The starting design was a 116-residue nanobody modelled against a TerB family tellurite resistance protein from Gammaproteobacteria, possibly a single domain of it.

Target sequence: MRGWLKGLNSGRTVCPQQDQRRAAAALMYEVARADGQWQESESRALIQRMAARWQLTGEDAEALLDEARHTAENATDYHELIRTLRQWQPEERRDLIIDMWAVAHADGEVHPQEEYVIRKVGDLLYVAHSDFIRGKLGNV

Starting nanobody: QVQLVESGGGLVQPRGSLRLSCAASGFTDPPVIMSWYRQAPGKEREMVSTILTFIGLTNYSDSVKGRFTISRDNAKNTVYLHMNSLKPEDTAVYYCNALSLDGDPWGQGTQVTVSS

Predicted structure:
């Protein structure tokens, strides 16, 4: 059993769509704390993007973020996380990168560390360079 | 050919310390993420620690938090696992894994044995 997915599945019904959402939320959380700081503006942006993309209430999006944070802080099996997300359709992987850029822009400035992390995650997920640049420039 | 080579395992007394090394070679692009896993006999391989090598962001399993530290030396393309306060339950083969554009190799493993 995959470690981080095991933690998410204890006491819950397994659903591929929900596993994908948890994986995406966990990865977005890791990017947001790349500079060693977690800002309320980034938290708000992440909640807002998840709610919009998956048509969640604000409360459900907050609960998803709390699950992602707990999973990341207790254990993150990046090997399995990346493998899970690689099974997404190309459009879904592209949209995740766009969402990461939206979170990075939340404080009005994208730090070099955040840009580098988003670039490397995009590379690991085989996101096309043109889609990466679109996200960087804010053309969502 | 991309390779990971672990070293530094051995036999150690309880509450002792070891430092494991994982040397990465053959990569055109440096690994993005490097991780330590371990596997005890008859058990599944489990994550121990991970590092995003380019920014040094680290994570640990609950069983090793506060006792183990992952670190990197980007000049040598090497990550380390500093293991302190070792317990018999830490006895396992420790494997290094990398995620990169050049592949996601595993090392051959290094045995750590904590005697009771």
């Amino acid at each position: 059993m995959r470690g981080w997915l095991k933690g998410l599945n204890s006491g819950r019904t397994v659903c591929p769509q929900q596993d994908q959402r948890r994986a995406a939320a966990a990865l977005m959380y890791e990017v947001a704390r790349a500079d060693g700081q977690w800002q309320e503006s980034e938290s708000r942006a992440l909640i807002q993007r998840m709610a919009a993309r998956w048509q969640l209430t604000g409360e459900d999006a907050e609960a998803l973020l709390d699950e992602a944070r707990h999973t990341a802080e207790n254990a993150t099996d990046y090997h399995e996380l990346i493998r899970t997300l690689r099974q997404w359709q190309p459009e879904e992987r592209r949209d995740l990168i766009i969402d990461m850029w939206a979170v990075a822009h939340a404080d009005g400035e994208v730090h070099p560390q955040e840009e580098y992390v988003i670039r490397k995650v995009g590379d690991l997920l085989y996101v096309a360079h043109s889609d990466f640049i679109r996200g960087k420039l804010g053309n969502v | 050919q991309v390779q990971l080579v672990e070293s530094g395992g051995g036999l150690v007394q309880p509450r002792g310390s070891l430092r494991l090394s994982c040397a990465a070679s053959g990569f055109t692009d440096p690994p993005v993420i490097m991780s330590w896993y371990r596997q005890a006999p008859g058990k599944e391989r489990e994550m121990v620690s991970t590092i995003l090598t380019f920014i040094g962001l680290t994570n640990y399993s609950d069983s090793v938090k506060g006792r183990f530290t992952i670190s990197r030396d980007n000049a040598k393309n090497t990550v380390y696992l500093h293991m302190n306060s070792l317990k018999p339950e830490d006895t396992a083969v420790y494997y290094c894994n990398a995620l990169s554009l050049d592949g996601d190799p595993w090392g051959q493993g290094t045995q750590v044995t904590v005697s009771s």

Residues are numbered sequentially along each chain, without an antibody numbering scheme. All structures here were predicted, and every effect on binding was judged from a computer model of the interface, not measured.

The nanobody sat on a largely helical surface. Its I33 (CDR1), T50 and L52 (CDR2) and L99 (CDR3) gathered around the target's Y78, while F54 and I55 reached a patch around the target's V117. Framework residues M47, Y37 and W106 met the target's A75, D77 and H79, respectively, and D104 formed a salt bridge with the target's R86.

## Variant 1: L99P

In CDR3, L99P replaced a leucine that rested against the target's Y78, H79 and I82. Predicted affinity turned out lower, and the starting design was kept. The model could not place the variant reliably. Proline has less reach than leucine and lacks a backbone NH, so it may have both loosened the packing and distorted the strand.

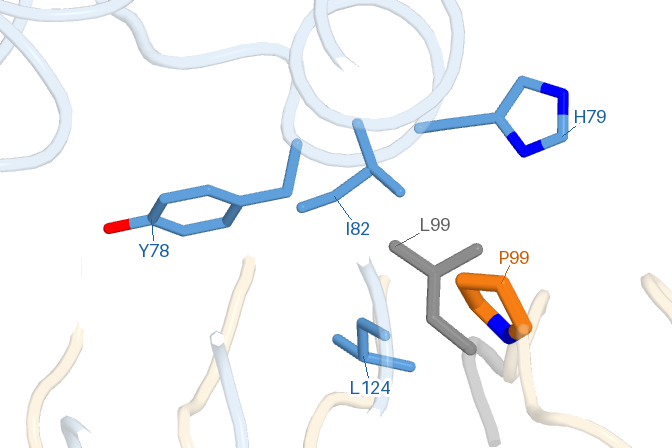
L99P is laid onto the earlier pose near target Y78, H79 and I82, with the old side chain gray, the new one orange and target residues blue. Only one of the repeated predictions is pictured each time, with dashes for its possible hydrogen bonds; the text follows the consensus of the predictions, so the two can differ.

## Variant 2: V32T, L52T, F54Y

These changes added hydroxyl groups where the binder's V32 had touched target K120 and L124, L52 had touched Y78, and F54 had touched Y116, V117 and K120. Engagement was expected to be severely impaired, and the changes were dropped. No dependable pose emerged. Burying hydroxyls without partners is costly, a plausible explanation that cannot be pinned on any one position.

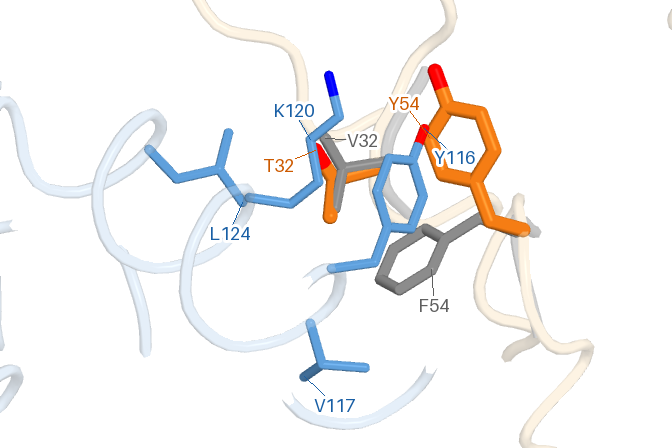
F54Y and V32T are laid onto the earlier pose near target Y116, V117, K120 and L124.

## Variant 3: V32Y, S100Y, L101N

The binder's V32 lay against target K120 and L124, S100 grazed L124, and L101 leaned on D123. Introducing two tyrosines and an asparagine gave a poorer predicted binder than the starting design, which stayed. The pose was uncertain, though two large rings may have crowded the space around target L124.

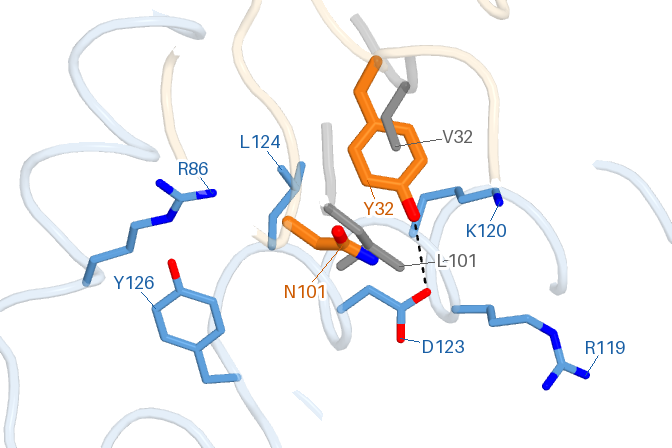
V32Y and L101N are shown near target K120, D123, L124 and Y126.

## Variant 4: I33M

I33M exchanged a CDR1 side chain that contacted the target's Y78. Predicted affinity fell sharply, and isoleucine was retained. There was no trustworthy pose to inspect. Since both residues are hydrophobic, shape probably mattered: methionine is longer and more flexible than the branched isoleucine.

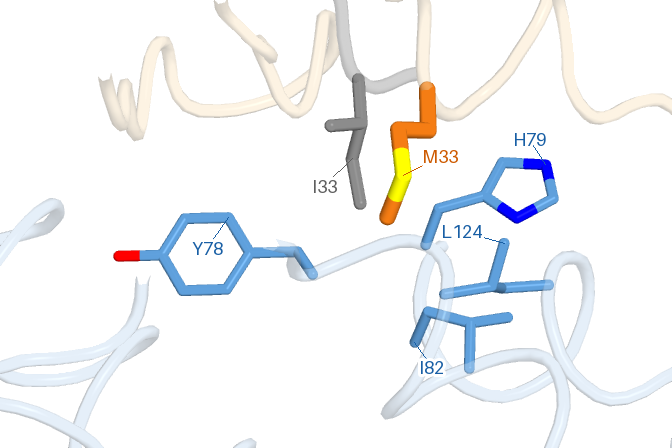
I33M is shown near target Y78, H79, I82 and L124.

## Variant 5: N59L

N59, in CDR2, only brushed the target's E30, R33, A75 and T76. With leucine there, engagement was predicted to be much weaker, and the change was discarded. The model found no convincing placement. Leucine cannot hydrogen bond through its side chain, which may suit this polar edge poorly.

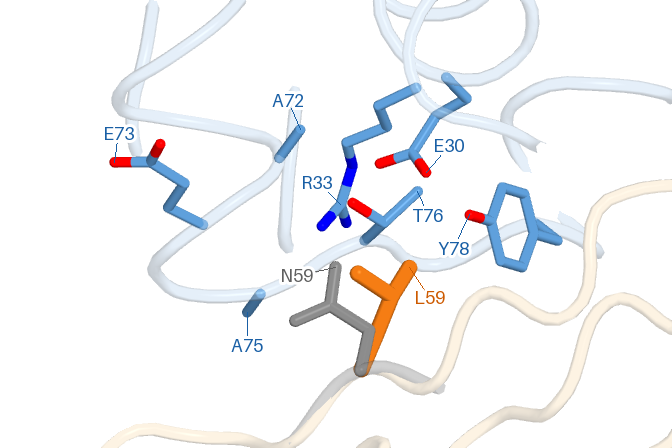
N59L is laid onto the earlier pose near target E30, R33, A75 and T76.

## Variant 6: N97K, L99R

Two positive charges entered CDR3, where N97 had lightly touched target H79 and L99 had contacted Y78, H79 and I82. The pair made a far poorer predicted binder and was not kept. Although the pose was unresolved, repulsion from the target's R83 and R86 or burial of charge beside I82 could have been responsible.

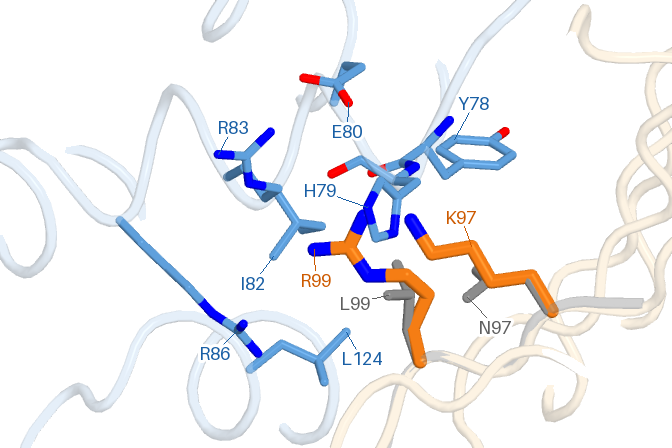
L99R and N97K are laid onto the earlier pose near target H79, I82, R83 and R86.

## Variant 7: L99F

L99F put an aromatic ring in place of the leucine facing target Y78, H79 and I82. Computed affinity came out much lower, leaving the starting design in place. No reliable pose was found. Hydrophobicity alone was apparently insufficient, and the broad, rigid ring may not have fitted where leucine did.

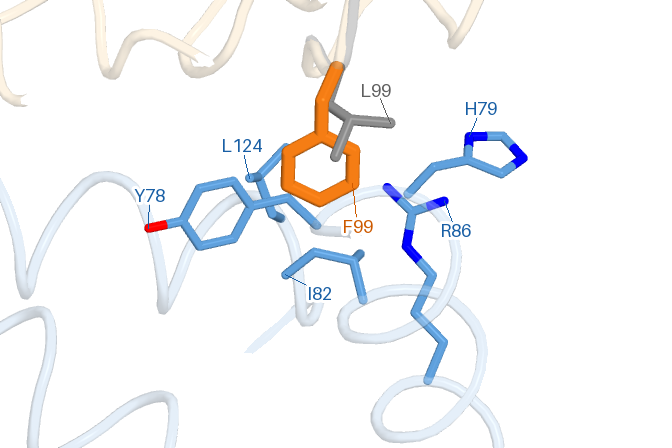
L99F is laid onto the earlier pose near target Y78, H79 and I82.

## Variant 8: T50V

T50V swapped a hydroxyl for a methyl group on a CDR2 residue lying against target Y78. Engagement was predicted to be greatly enhanced, and this became the best design so far. V50 kept the Y78 contact, while the binder's I55 traded target V117 for V31. Valine has nearly the shape of threonine, so the gain probably came from offering the aromatic ring a wholly nonpolar surface.

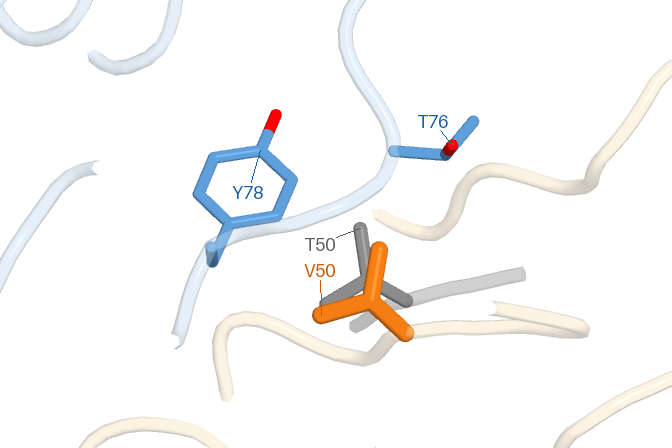
T50V is shown beside target T76 and Y78.

## Variant 9: N97S, L101P

In the best design so far, CDR3's N97 skimmed target H79 and L101 now rested on Y126. Changing both produced a better predicted binder, and both were carried forward. S97 remained marginal, and P101 settled against target D123. The binder's F54 gained target V121 and I55 regained V117, although V32, I33 and L57 each lost a contact. Proline may have steadied the loop, but the two changes were not tested separately.

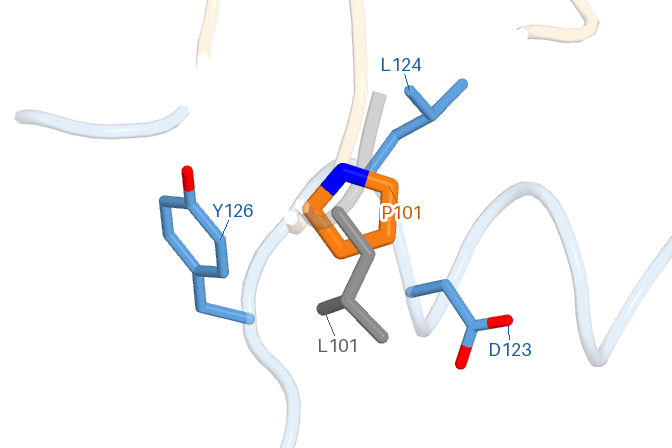
L101P is shown near target D123, L124 and Y126.

## Variant 10: D104A

D104A removed the CDR3 carboxylate that paired with target R86. Predicted affinity dropped steeply, so the aspartate stayed. The variant had no credible pose. Alanine cannot form a salt bridge, which suggests that this charge pair helped anchor the nanobody.

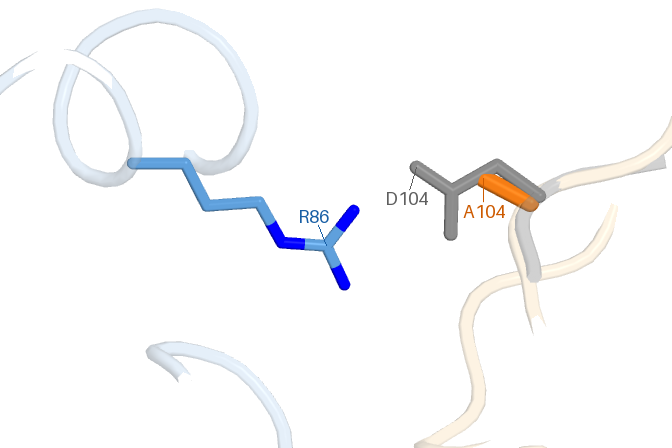
D104A is laid onto the earlier pose beside target R86.

## Variant 11: V50T, S97N, L99F

Two reversions accompanied a phenylalanine. Beforehand, the binder's V50 touched target Y78, S97 grazed H79, and L99 contacted Y78, H79 and I82. Engagement was expected to suffer badly, and the variant was set aside.

T50 still touched Y78, and N97 hydrogen bonded to H79. F99 held H79 and I82 but left Y78 for the target's R83 and R86, while the binder's Y37 lost its packing on D77. The result agreed with the earlier single changes, which had favored valine at 50 and leucine at 99.

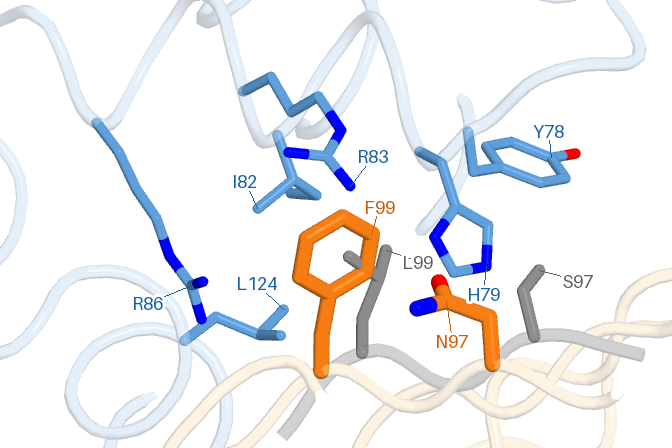
L99F and S97N are shown near target H79, I82, R83 and R86.

## Variant 12: D29E, L52A

D29, in CDR1, had no persistent target contact, whereas L52 lay against target Y78. Lengthening the first and trimming the second gave a roughly equivalent predicted binder, so the best design so far was retained. E29 formed a salt bridge with target K120. A52 hardly reached Y78, but the binder's I33 regained contact with it. Either the gains offset the loss, or the leucine had contributed little.

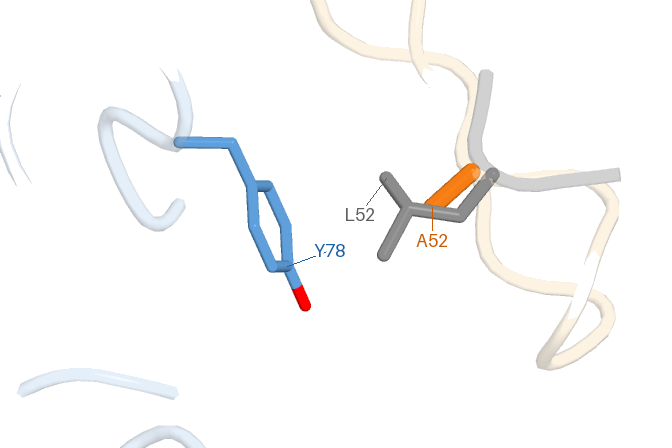
L52A is shown beside target Y78.

## Variant 13: F54W, S97T

The binder's F54 nestled among target V31, Y116, V117, K120 and V121, with a backbone hydrogen bond to Q113, while S97 brushed H79. After both were enlarged, modelled affinity was far lower, and neither change was kept.

T97 packed against H79, but W54 retained only Y116 and K120. The binder's I55 also lost target V117, and Y37 lost its packing on D77. Tryptophan may have been too large to sit among the valines, though T97 could have contributed.

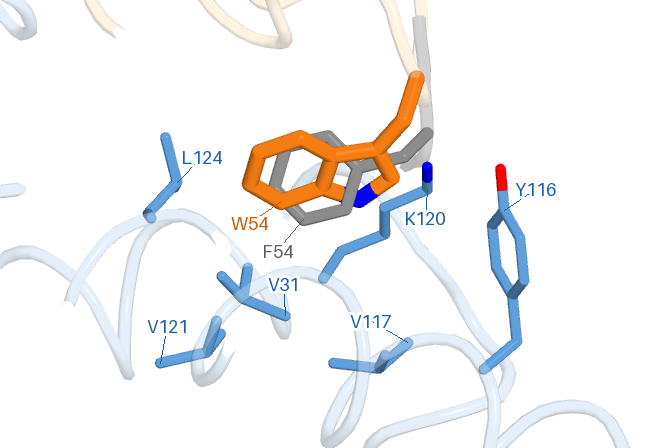
F54W is shown near target V31, Y116, V117, K120 and V121.

## Variant 14: L99F, P101A, D104W

These CDR3 changes replaced L99 against target Y78, H79 and I82, P101 against D123, and D104 opposite R86. Predicted engagement was heavily impaired, and all were rejected. No pose could be trusted. L99F and loss of the aspartate had each been damaging alone, so little could be learned about A101.

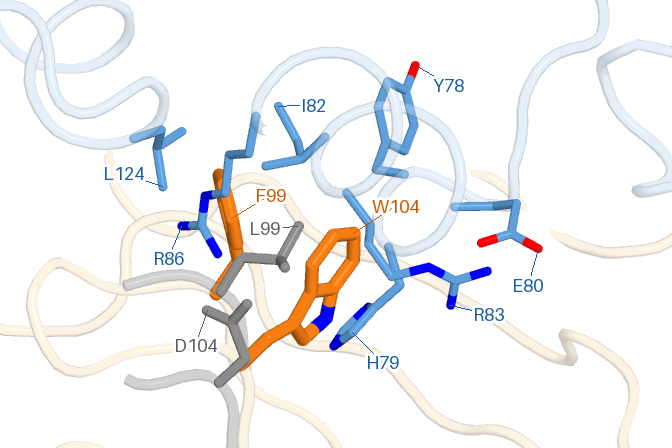
L99F and D104W are laid onto the earlier pose near target Y78, H79, I82 and R86.

## Variant 15: P30F, L57R, S97N

The binder's P30 had no lasting target contact, L57 in CDR2 rested on target E30, and S97 grazed H79. Together the changes made a better predicted binder, which became the best design so far.

R57 formed a salt bridge with target E30, packed on R33 and hydrogen bonded to its backbone, despite the nearby like charge. N97 packed on H79, while F30 made no steady contact. Arginine suits an exposed acidic partner better than leucine does and is a plausible source of the gain, but it was not tested alone.

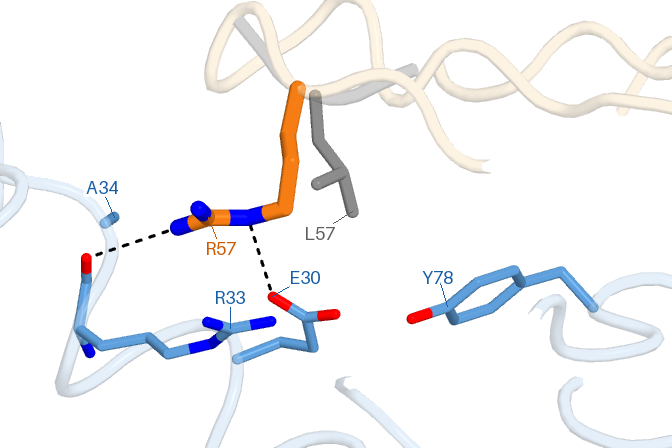
L57R is shown near target E30, R33 and A34.

## Variant 16: F54V, R57M, L99N

The binder's F54 had contacted target V117, K120 and V121, R57 had engaged E30 and R33, and L99 had touched Y78, H79 and I82. With all three replaced, predicted affinity was much lower, and the variant was dropped. Its placement was unreliable. Shrinking the ring, removing the charge and making position 99 polar could each have hurt.

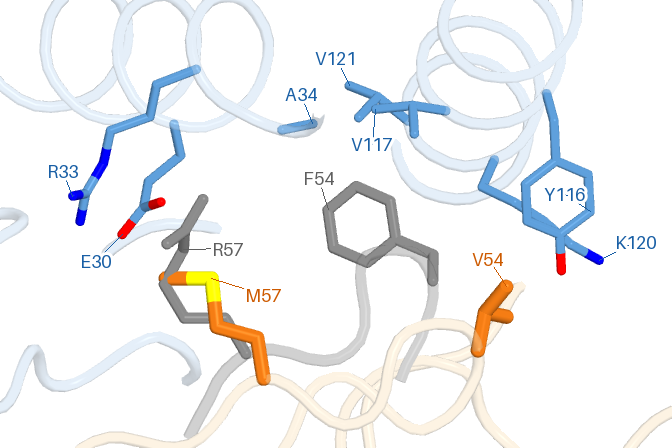
R57M and F54V are laid onto the earlier pose near target E30, R33, V117, K120 and V121.

## Variant 17: L52Q, N59H, D104S

The binder's L52 touched target Y78, N59 now hydrogen bonded to the backbone of A72, and D104 paired with R86. Engagement after these changes was expected to be far weaker, so none was adopted. The model gave no firm pose. Losing the salt bridge might have sufficed, as with D104A, leaving the other effects unknown.

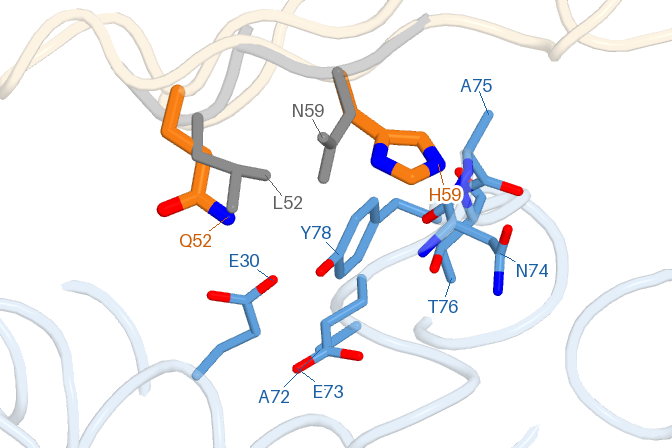
N59H and L52Q are laid onto the earlier pose near target A72, A75, T76 and Y78.

## Variant 18: N59G, N97E

These changes replaced two binder asparagines: N59, bonded to the backbone of target A72, and N97, packed on H79. The result was a poorer predicted binder and was not carried forward.

The pose shifted. G59 only skimmed target N74, A75 and T76, while E97 gained a hydrogen bond to H79 and a salt bridge with R83. The binder's Y37 lost target D77, and I33 lost Y78. The new bonds apparently did not repay the contacts given up.

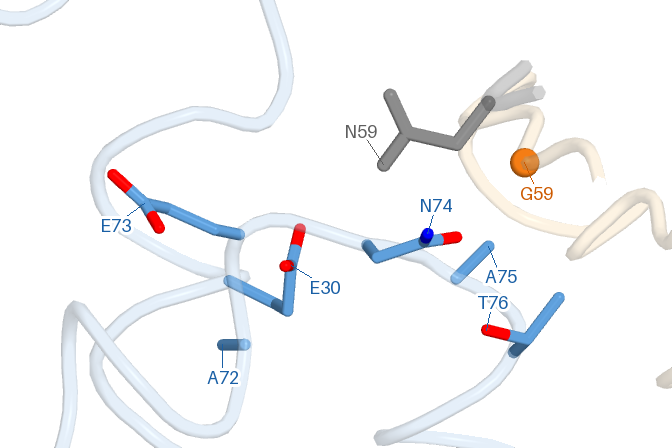
N59G is shown near target A72, N74, A75 and T76.

## The final design and what the target wants

The best design overall was variant 15, predicted with a confident interface to bind far better than the start. It carried P30F, T50V, L57R and L101P, with position 97 back to asparagine.

Final nanobody: QVQLVESGGGLVQPRGSLRLSCAASGFTDFPVIMSWYRQAPGKEREMVSVILTFIGRTNYSDSVKGRFTISRDNAKNTVYLHMNSLKPEDTAVYYCNALSPDGDPWGQGTQVTVSS

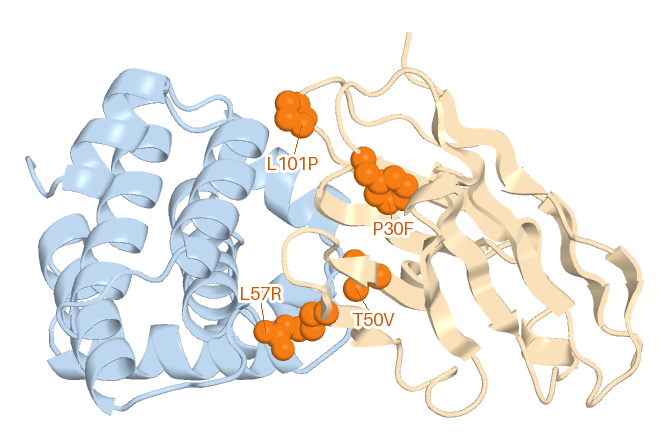
The whole final complex is shown with the target pale blue, the binder pale orange and side chains that differ from the start as orange spheres.

The predictions favored closely fitting, branched nonpolar side chains around the target's Y78: isoleucine at binder position 33, valine at 50 and leucine at 99, each supported by single changes. Position 52 appeared more forgiving, accepting alanine alongside D29E. Phenylalanine at 54 suited the target's V117 and V121, although its alternatives were only tried in combination.

Around that core, the predictions favored complementary polar groups: aspartate at binder position 104 for target R86, asparagine at 59 for the A72 backbone and, less certainly, arginine at 57 for E30. Binder Y37 against target D77 and proline at 101 near D123 also belonged to the favored arrangement.

They argued against removing the acid at 104, putting leucine at 59, or changing the shape of the side chains at 33 and 99. Extra bulk or polarity at 32 and 54 and charge at 97 appeared only in combinations that fared worse. New bonds were not enough when the surrounding packing was lost.